# Reshaping an antibody Fv against a Chloroflexota glutaredoxin-like protein

The surface this antibody covered on the glutaredoxin-like protein from Chloroflexota ran from a tryptophan-bearing loop into a helix with an aspartate and two arginines. Neighbouring loops added polar side chains and a glutamate. Every structure and outcome here came from computer prediction, and none from an assay.

Target sequence: MSSDQINMYGTTWCGDCARSKRLLERLGVPYDWHNIEQDEKARAYVIEVNHGNRSVPTIVFPDGSVLVEPSDAELEKMVRAAGLK

Starting Fv: VH: QVQLQESGPGLVKPSETLSLTCTVSGFSVSSYRLHWVRQAPGKGLEWLGVIKKNGGTNYNTPFTSRLTISVDTSKNQFSLKLSSVTAADTAVYYCARFDEGVLDHWGQGTLVTVSS VL: EIVLTQSPDFQSVTPKEKVTITCRASQSVDDFLHWYQQKPDQSPKLLIKHTSESVSGIPSRFSGSGSGTDFTLTINSLEAEDAATYYCQQSFDYPYTFGQGTKLEIK

The predicted pose of the binder on its target:
Amino acid sequence: MSSDQINMYGTTWCGDCARSKRLLERLGVPYDWHNIEQDEKARAYVIEVNHGNRSVPTIVFPDGSVLVEPSDAELEKMVRAAGLK
Amino acid sequence: QVQLQESGPGLVKPSETLSLTCTVSGFSVSSYRLHWVRQAPGKGLEWLGVIKKNGGTNYNTPFTSRLTISVDTSKNQFSLKLSSVTAADTAVYYCARFDEGVLDHWGQGTLVTVSS
Amino acid sequence: EIVLTQSPDFQSVTPKEKVTITCRASQSVDDFLHWYQQKPDQSPKLLIKHTSESVSGIPSRFSGSGSGTDFTLTINSLEAEDAATYYCQQSFDYPYTFGQGTKLEIK
């Protein structure tokens, strides 16, 4: 069973990750953060989902939907479609 | 030996399309985000856009209607097309690789002049 | 769009002096602020990443500091080969942007 929150996978060097975090925080949407430089299981998951690439951010919704490297518009659209805002 | 090299016509007529290719070696175009940056003579650096690993793009606002960035994985190249050019588009054009949050390797740049 | 404003635009400096260049962002970019050096007729070269992280092959006299909206590039004991134009660049939000540049010349 997936978390009932969004799970965001990323790195500290990733400006897109920081931007996506700020968007979710501005929308009041909770999320769990996974630093793939420090968490080997999270890193393996990101690589698997992205067919060998460490593409960040990788954002997993409670229903299992995944966004990879989204724009703020794409992320907000998915958040609203999932009923999280 | 990460290398990027821009190529294309150095002279383009007004209203036509500027077309450049970046040929890369030492890495696969499908494994990195790839950027275009330009610099008008005597001016600063201007970010044009990026193509991401999944093929998605982001373009700088003034260029959203005129700019196309694309990838050819079979040739290990990515390209820029800028339509409806004017003299204001005269610049040195650079391709660059984005890795670990930074533009870590740049091409040598190619000057494109827009003139009748 | 995040505007980066560098200061000064131009500085004429004596070898061995300490040089500071500032970059101010119109909104916070956290630590996603990077510095590039560009010599005449060359492509830009990465000097400092993520505000203060060193880059392999770059002399230790180059350092960076700051956070949020206010950032500084420092050259401790300027060398003649450091005559160049310096740019800050943010990678926090699209469009990515560069500062207008700071040109350093040797007296």
């Amino acid at each position: 069973m997936s978390s009932d929150q969004i799970n965001m996978y990323g790195t500290t060097w990733c400006g897109d990750c920081a931007r996506s975090k700020r968007l979710l925080e501005r929308l009041g949407v909770p999320y769990d953060w996974h630093n793939i430089e420090q968490d080997e299981k999270a890193r393996a998951y990101v690589i698997e989902v992205n067919h060998g690439n460490r593409s960040v951010p990788t954002i997993v919704f409670p229903d299992g939907s995944v966004l990879v490297e989204p724009s703020d518009a794409e992320l907000e659209k998915m958040v609203r479609a999932a009923g999280l805002k | 030996q990460v290398q990027l090299q821009e190529s294309g016509p150095g002279l383009v007529k007004p209203s036509e399309t500027l077309s450049l290719t970046c040929t890369v070696s030492g890495f696969s175009v499908s494994s990195y985000r790839l950027h275009w940056v330009r610099q008008a003579p005597g001016k600063g650096l201007e970010w044009l856009g990026v193509i991401k690993k999944n093929g998605g793009t982001n373009y700088n606002t003034p260029f959203t209607s005129r700019l196309t960035i694309s990838v050819d994985t079979s040739k290990n190249q990515f390209s820029l097309k800028l339509s409806s050019v004017t003299a204001a588009d005269t610049a040195v054009y650079y391709c660059a690789r984005f890795d670990e949050g930074v533009l870590d390797h740049w091409g040598q740049g190619t000057l494109v002049t827009v003139s009748s | 769009e995040i505007v980066l404003t560098q200061s000064p635009d131009f500085q004429s400096v004596t070898p061995k002096e300490k040089v500071t260049i500032t970059c101010r962002a119109s909104q916070s970019v956290d630590d996603f602020l990077h510095w590039y050096q560009q010599k005449p007729d060359q492509s830009p070269k990465l000097l400092i990443k993520h505000t203060s992280e060193s880059v392999s092959g770059i002399p230790s006299r180059f350092s960076g500091s700051g956070s949020g909206t206010d950032f500084t590039l420092t050259i401790n004991s300027l060398e003649a080969e450091d005559a160049a134009t310096y740019y800050c660049q943010q990678s926090f939000d699209y469009p990515y942007t560069f500062g207008q540049g700071t040109k350093l010349e040797i007296k």

Binder residues carry a VH or VL label, and unlabelled residues belong to the target. Numbering is sequential along each chain. Each round began from the working design, meaning the best one so far.

## Round 1: VH Lys53His

In the VH Lys53His variant, predicted recognition of the target was better. Lysine had only rested against Asn53, whereas histidine kept that contact and hydrogen-bonded to Ser55 and Glu69. The compact polar ring probably suited these loops, outweighing a lost hydrogen bond between VL His50 and the Trp13 backbone. The replacement was kept.

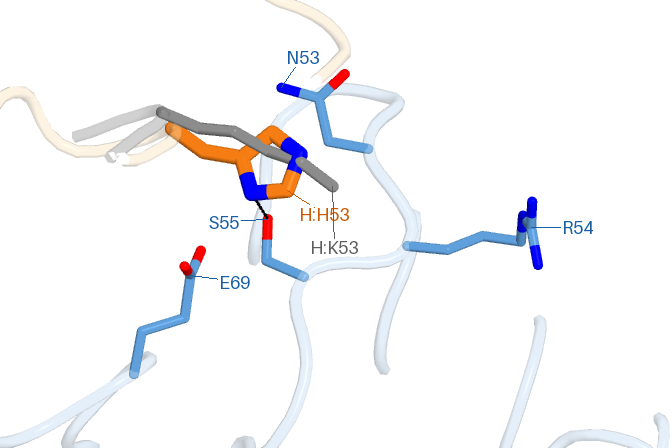
VH Lys53His near target Asn53, Ser55 and Glu69, with the old side chain gray, the new one orange and target residues blue. Dashes in these pictures mark polar contacts in a single prediction; the text goes by what most predictions agree on, which may be fewer bonds.

## Round 2: VH Ser30His

The computed affinity of VH Ser30His came out about even with the working design. Both residues bonded to Asn53 through their backbone, which may explain why the side chain mattered little. VL His50 regained its bond to Trp13, but serine stayed.

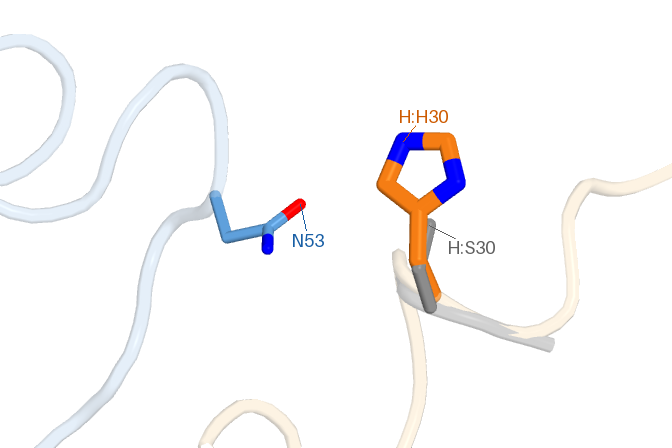
VH Ser30His beside target Asn53.

## Round 3: VH Glu100Lys

With VH Glu100Lys, affinity was expected to stay roughly put. Either residue lay against Trp13, and the VL His50 bond reappeared. Tolerance of a charge reversal suggested that the flexible hydrocarbon stem mattered more than the tip. Glutamate was retained.

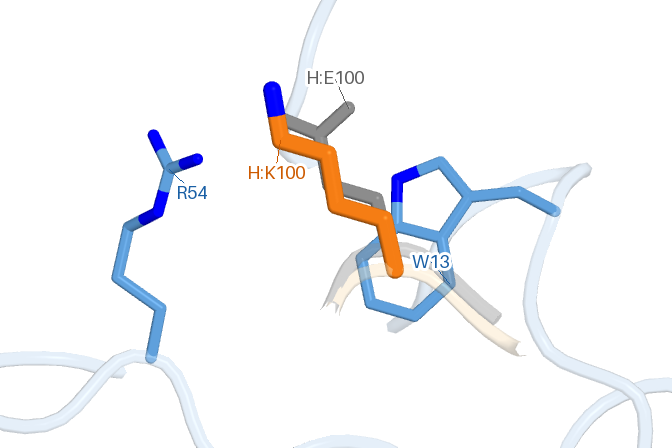
VH Glu100Lys with target Trp13 and Arg54.

## Round 4: VH Glu100Tyr

Modelled recognition was far poorer with VH Glu100Tyr, which was dropped. Tyrosine still touched Trp13 and the VL His50 bond returned, so the contacts did not explain the loss. A rigid ring may have fitted less easily than glutamate or lysine.

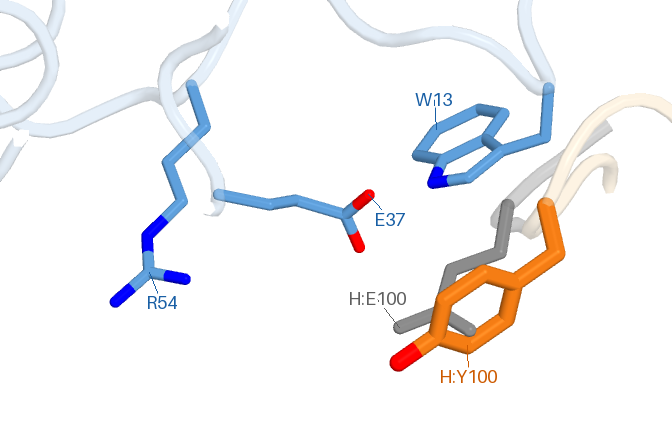
VH Glu100Tyr with target Trp13, Glu37 and Arg54.

## Round 5: VH Arg33Asn, VH Lys52Arg, VL Tyr94Trp

Together, VH Arg33Asn, VH Lys52Arg and VL Tyr94Trp came out far behind in predicted affinity and were discarded. The variant could not be placed reliably. Previously, VH Arg33 had formed salt bridges with Asp16 and Glu69 and bonded to the Val56 backbone, VH Lys52 to the Glu69 backbone, and VL Tyr94 to Asp16. Short, neutral asparagine could hardly replace that arginine, although its effect was not isolated.

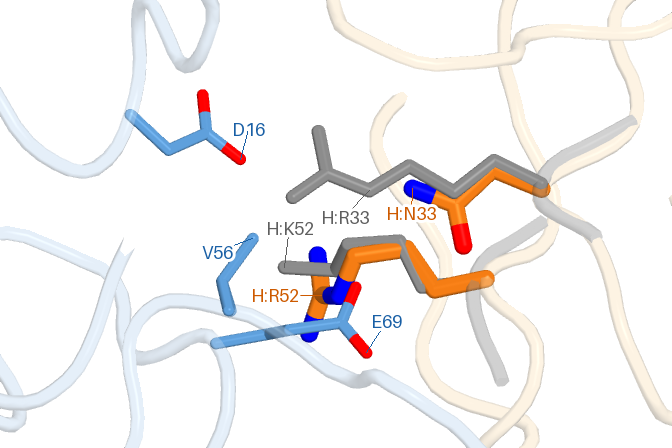
VH Arg33Asn and VH Lys52Arg laid onto the earlier pose, with target Asp16, Val56 and Glu69.

## Round 6: VL Asp31Lys

VL Asp31Lys was predicted to increase affinity and joined the working design. Aspartate had made no lasting contact, while the longer lysine donated a hydrogen bond to the Thr12 backbone. The VL His50 bond also returned, but it had done so before without benefit, making lysine's reach the likelier explanation.

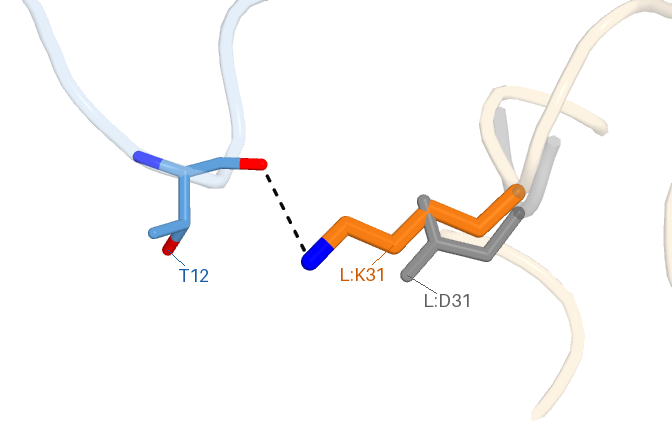
VL Asp31Lys beside target Thr12.

## Round 7: VH Ser31Asp, VH Lys52Ser, VH Glu100Thr

With VH Ser31Asp, VH Lys52Ser and VH Glu100Thr, computed recognition was much poorer, and none was kept. VH position 31 still grazed Asn53, and threonine still met Trp13. VH Ser52 bonded to Glu69 but lacked lysine's packing and backbone bond, while VL Asp93 moved near the like-charged Asp72. Removing positive charge beside Glu69 may have contributed.

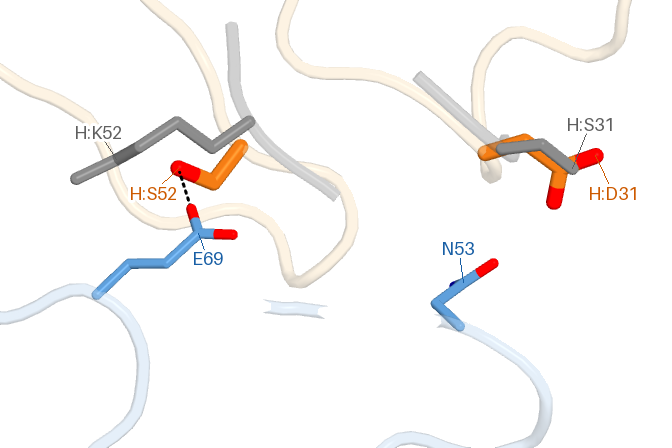
VH Lys52Ser and VH Ser31Asp with target Asn53 and Glu69.

## Round 8: VH Arg33Tyr, VL Phe32Ile

The pairing of VH Arg33Tyr and VL Phe32Ile fell far behind in modelled affinity and was rejected. No dependable pose emerged. Tyrosine could not reproduce arginine's salt bridges, and isoleucine lacked the flat ring that had covered Trp13, Cys14, Gly15 and Ala18. Either loss could have been responsible.

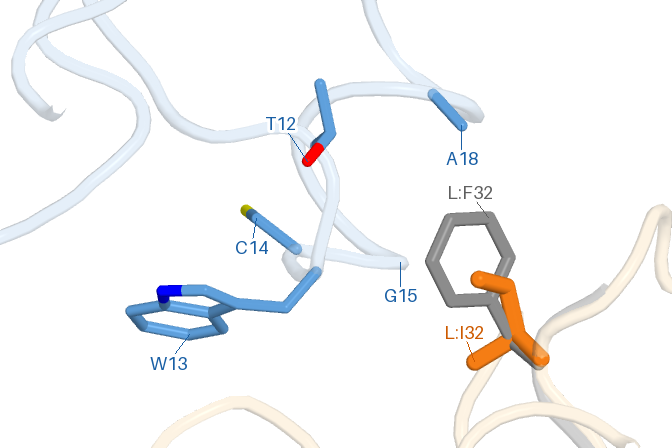
VL Phe32Ile laid onto the earlier pose, with target Trp13, Cys14, Gly15 and Ala18.

## Round 9: VH Gly101Tyr

With VH Gly101Tyr, expected affinity decreased sharply, so glycine stayed. Glycine had only brushed Trp13, whereas tyrosine packed along Trp13 through Asp16 and hydrogen-bonded to Asp16. However, VL His50 lost its backbone bond and VL Asp93 approached Asp72. The bulky ring may have gained its contacts by shifting the rest of the interface.

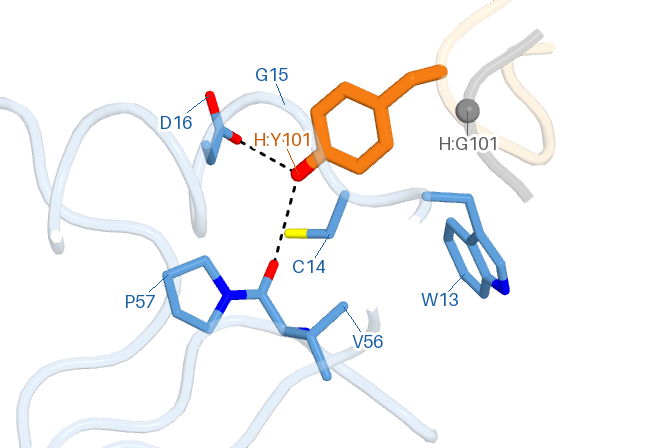
VH Gly101Tyr with target Trp13, Cys14, Gly15 and Asp16.

## Round 10: VH His53Pro, VL Lys31Leu, VL Phe32Ile

Predicted recognition was far poorer with VH His53Pro, VL Lys31Leu and VL Phe32Ile, and the set was dropped. Proline gave up the bonds to Ser55 and Glu69, leucine lost Thr12, and isoleucine touched only Trp13. The VL His50 bond also disappeared. A new bond from VH Asn54 to the Val68 backbone apparently could not compensate.

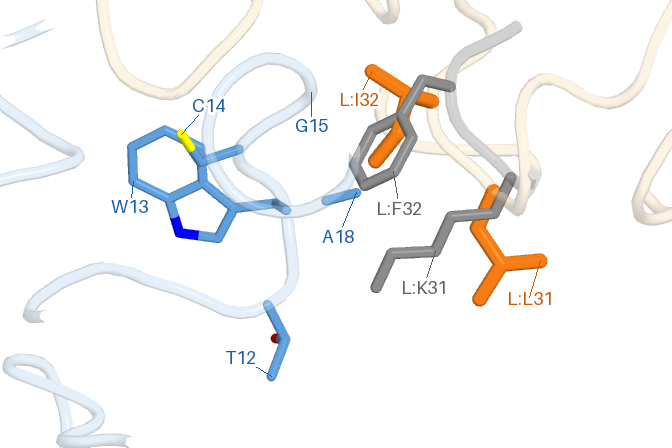
VL Phe32Ile and VL Lys31Leu with target Thr12 through Gly15 and Ala18.

## Round 11: VH Asn54Phe, VL Asp30Trp, VL His50Phe

The combination of VH Asn54Phe, VL Asp30Trp and VL His50Phe trailed far behind in computed affinity and was not adopted. Replacing residues with only glancing contacts, VH Phe54 settled against Asn50, His51 and Val68, and VL Trp30 against Arg22. VL Phe50 still met Trp13 but could not bond to its backbone. Extra aromatic packing seemed a poor exchange for polar groups here.

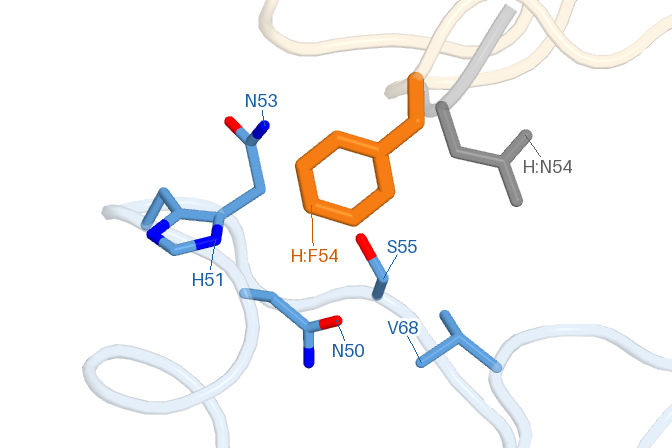
VH Asn54Phe with target Asn50, His51 and Val68.

## Round 12: VH Ser31Asn, VH His53Ala, VH Gly101Met

With VH Ser31Asn, VH His53Ala and VH Gly101Met, affinity was predicted to fall steeply, leaving the working design unchanged. The pose was too uncertain to interpret. Alanine could not supply histidine's bonds to Ser55 and Glu69, and the other replacements enlarged residues that had skimmed Asn53 and Trp13. Their effects could not be separated.

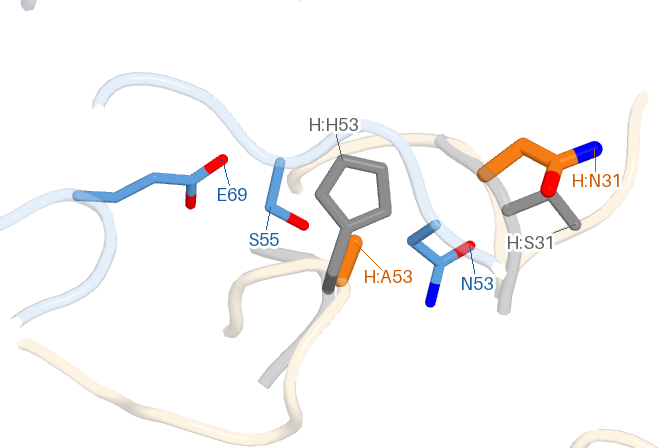
VH His53Ala and VH Ser31Asn with target Asn53, Ser55 and Glu69.

## Round 13: VH Ser30Arg, VH Gly101Arg, VL Asp93Glu

In the variant with VH Ser30Arg, VH Gly101Arg and VL Asp93Glu, modelled recognition was much poorer. It had no trustworthy pose and was discarded. The replacements altered VH Ser30, whose backbone had bonded to Asn53, and lengthened the acid that had paired with Arg19. Crowding near Trp13 by VH Arg101 was another plausible cause.

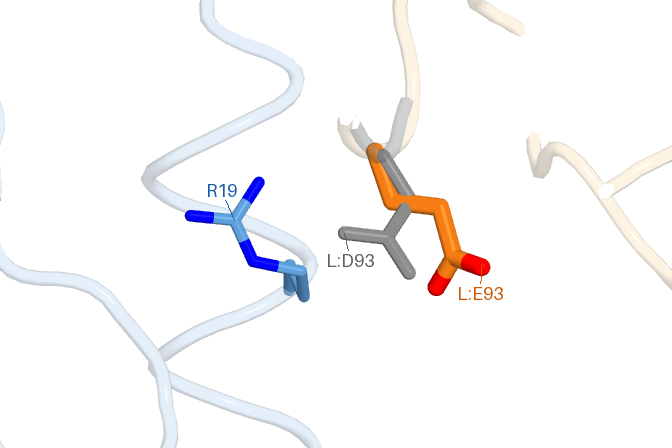
VL Asp93Glu laid onto the earlier pose, beside target Arg19.

## Round 14: VL Tyr96Ser

VL Tyr96Ser came out roughly level in predicted affinity. Tyrosine had scarcely reached Asp16 and serine made no consistent contact, so there was apparently little to lose. The working design kept tyrosine.

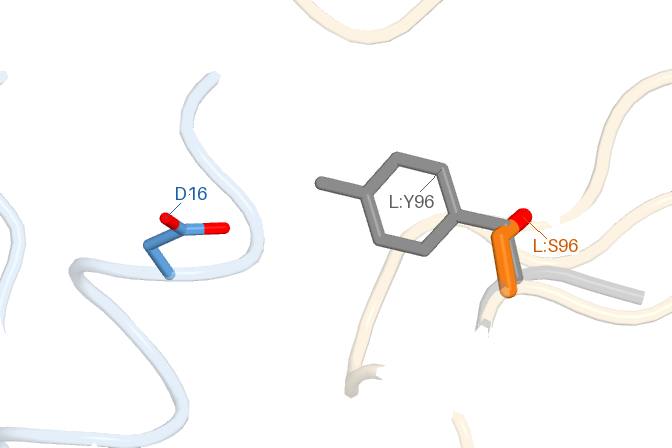
VL Tyr96Ser with target Asp16.

## Round 15: VL Asp30Glu, VL Phe32Tyr

With VL Asp30Glu and VL Phe32Tyr, expected affinity increased, and both were carried forward. In the working design, aspartate had only grazed Ala18 and Arg22, whereas glutamate, one carbon longer, formed a salt bridge with Arg22. Tyrosine preserved phenylalanine's packing and added a hydrogen bond to the Thr12 backbone. Either small extension, or both, could have brought the gain.

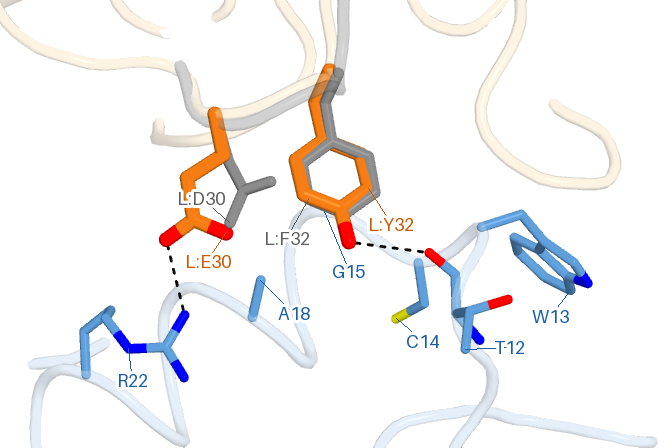
VL Phe32Tyr and VL Asp30Glu with target Thr12, Trp13, Ala18 and Arg22.

## Round 16: VH His53Asp, VH Gly101Asp, VL Tyr94Ser

Computed recognition was better with VH His53Asp, VH Gly101Asp and VL Tyr94Ser, and all were kept. VH Asp53 held the Ser55 bond but exchanged the Glu69 bond for a close approach of like charges. VL Ser94 lost tyrosine's faint contacts with Asp16 and Arg19. VH Asp101 went beyond glycine, packing against Trp13 and Cys14 and bonding to the Gly15 backbone. Aspartate often suits the free backbone amides at the start of a helix, but its contribution was not tested alone.

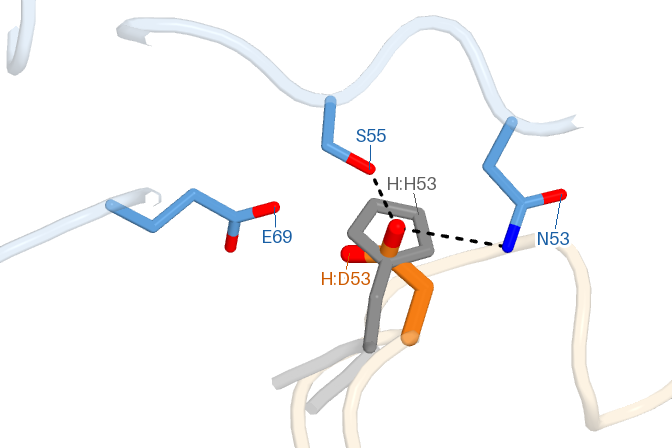
VH His53Asp with target Asn53, Ser55 and Glu69.

## Round 17: VL Tyr32Phe, VL Phe92Glu

The variant with VL Tyr32Phe and VL Phe92Glu came out behind in modelled affinity and was set aside. Removing the hydroxyl cost a Thr12 bond. VL Glu92 kept the Arg19 contacts and gained a salt bridge with Arg22, but lost the packing against Ala18. Since VL Glu30 already paired with Arg22, another acid may have added little.

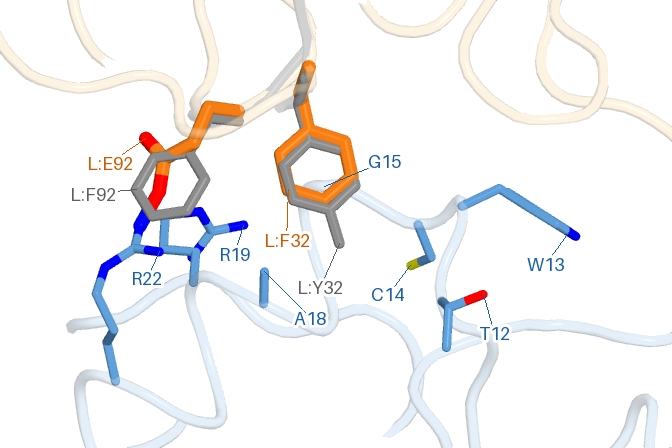
VL Tyr32Phe and VL Phe92Glu with target Thr12, Ala18, Arg19 and Arg22.

## Round 18: VL Glu30Tyr

VL Glu30Tyr was predicted to decrease affinity greatly and was rejected. The Arg22 salt bridge vanished, and the binder took a different pose with tyrosine against Arg80. This suggested that the acid had helped to orient the Fv.

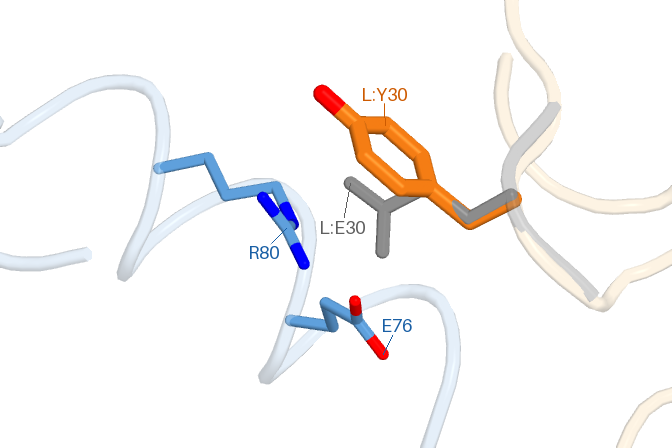
VL Glu30Tyr with target Glu76 and Arg80, the old binder laid onto the new pose.

## What the predictions favored

The round 16 design was the best overall, with predicted binding far better than the start. It carried VH Lys53Asp, VH Gly101Asp, VL Asp30Glu, VL Asp31Lys, VL Phe32Tyr and VL Tyr94Ser.

Final Fv: VH: QVQLQESGPGLVKPSETLSLTCTVSGFSVSSYRLHWVRQAPGKGLEWLGVIKDNGGTNYNTPFTSRLTISVDTSKNQFSLKLSSVTAADTAVYYCARFDEDVLDHWGQGTLVTVSS VL: EIVLTQSPDFQSVTPKEKVTITCRASQSVEKYLHWYQQKPDQSPKLLIKHTSESVSGIPSRFSGSGSGTDFTLTINSLEAEDAATYYCQQSFDSPYTFGQGTKLEIK

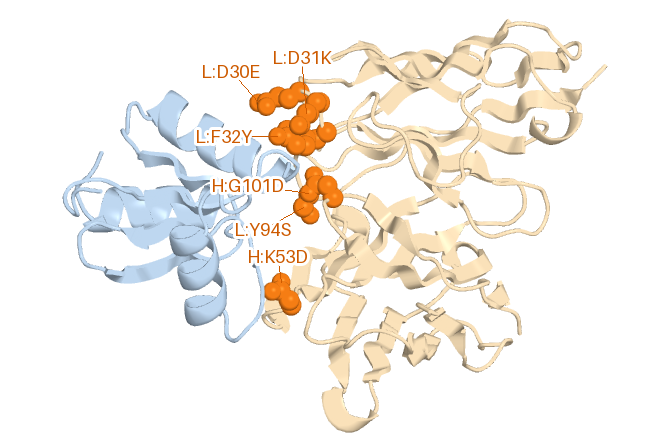
The final complex, with the target pale blue, the binder pale orange and side chains that differ from the start as orange spheres.

The predictions favored matching the target's charges: VH Arg33 against Asp16 and Glu69, VH Lys52 beside Glu69, VL Glu30 against Arg22, and VL Asp93 against Arg19. Around Trp13 and Ala18, they favored rings at VL Tyr32, VL His50 and VL Phe92. Hydrogen bonds to the backbone from Thr12 to Gly15 were a recurring feature, supplied by VL Lys31, VL Tyr32, VL His50 and VH Asp101. VH position 53 did best with a compact polar partner for Ser55, while VH position 100 accepted a flexible chain of either charge.

The clearest thing to avoid was tyrosine at VH positions 100 and 101 or VL position 30, each of which greatly lowered predicted affinity alone. Replacing VH Arg33 or removing the ring at VL position 32 also fared badly, though only tested in combinations. Overall, the predictions favored polar groups of suitable reach over added hydrophobic bulk.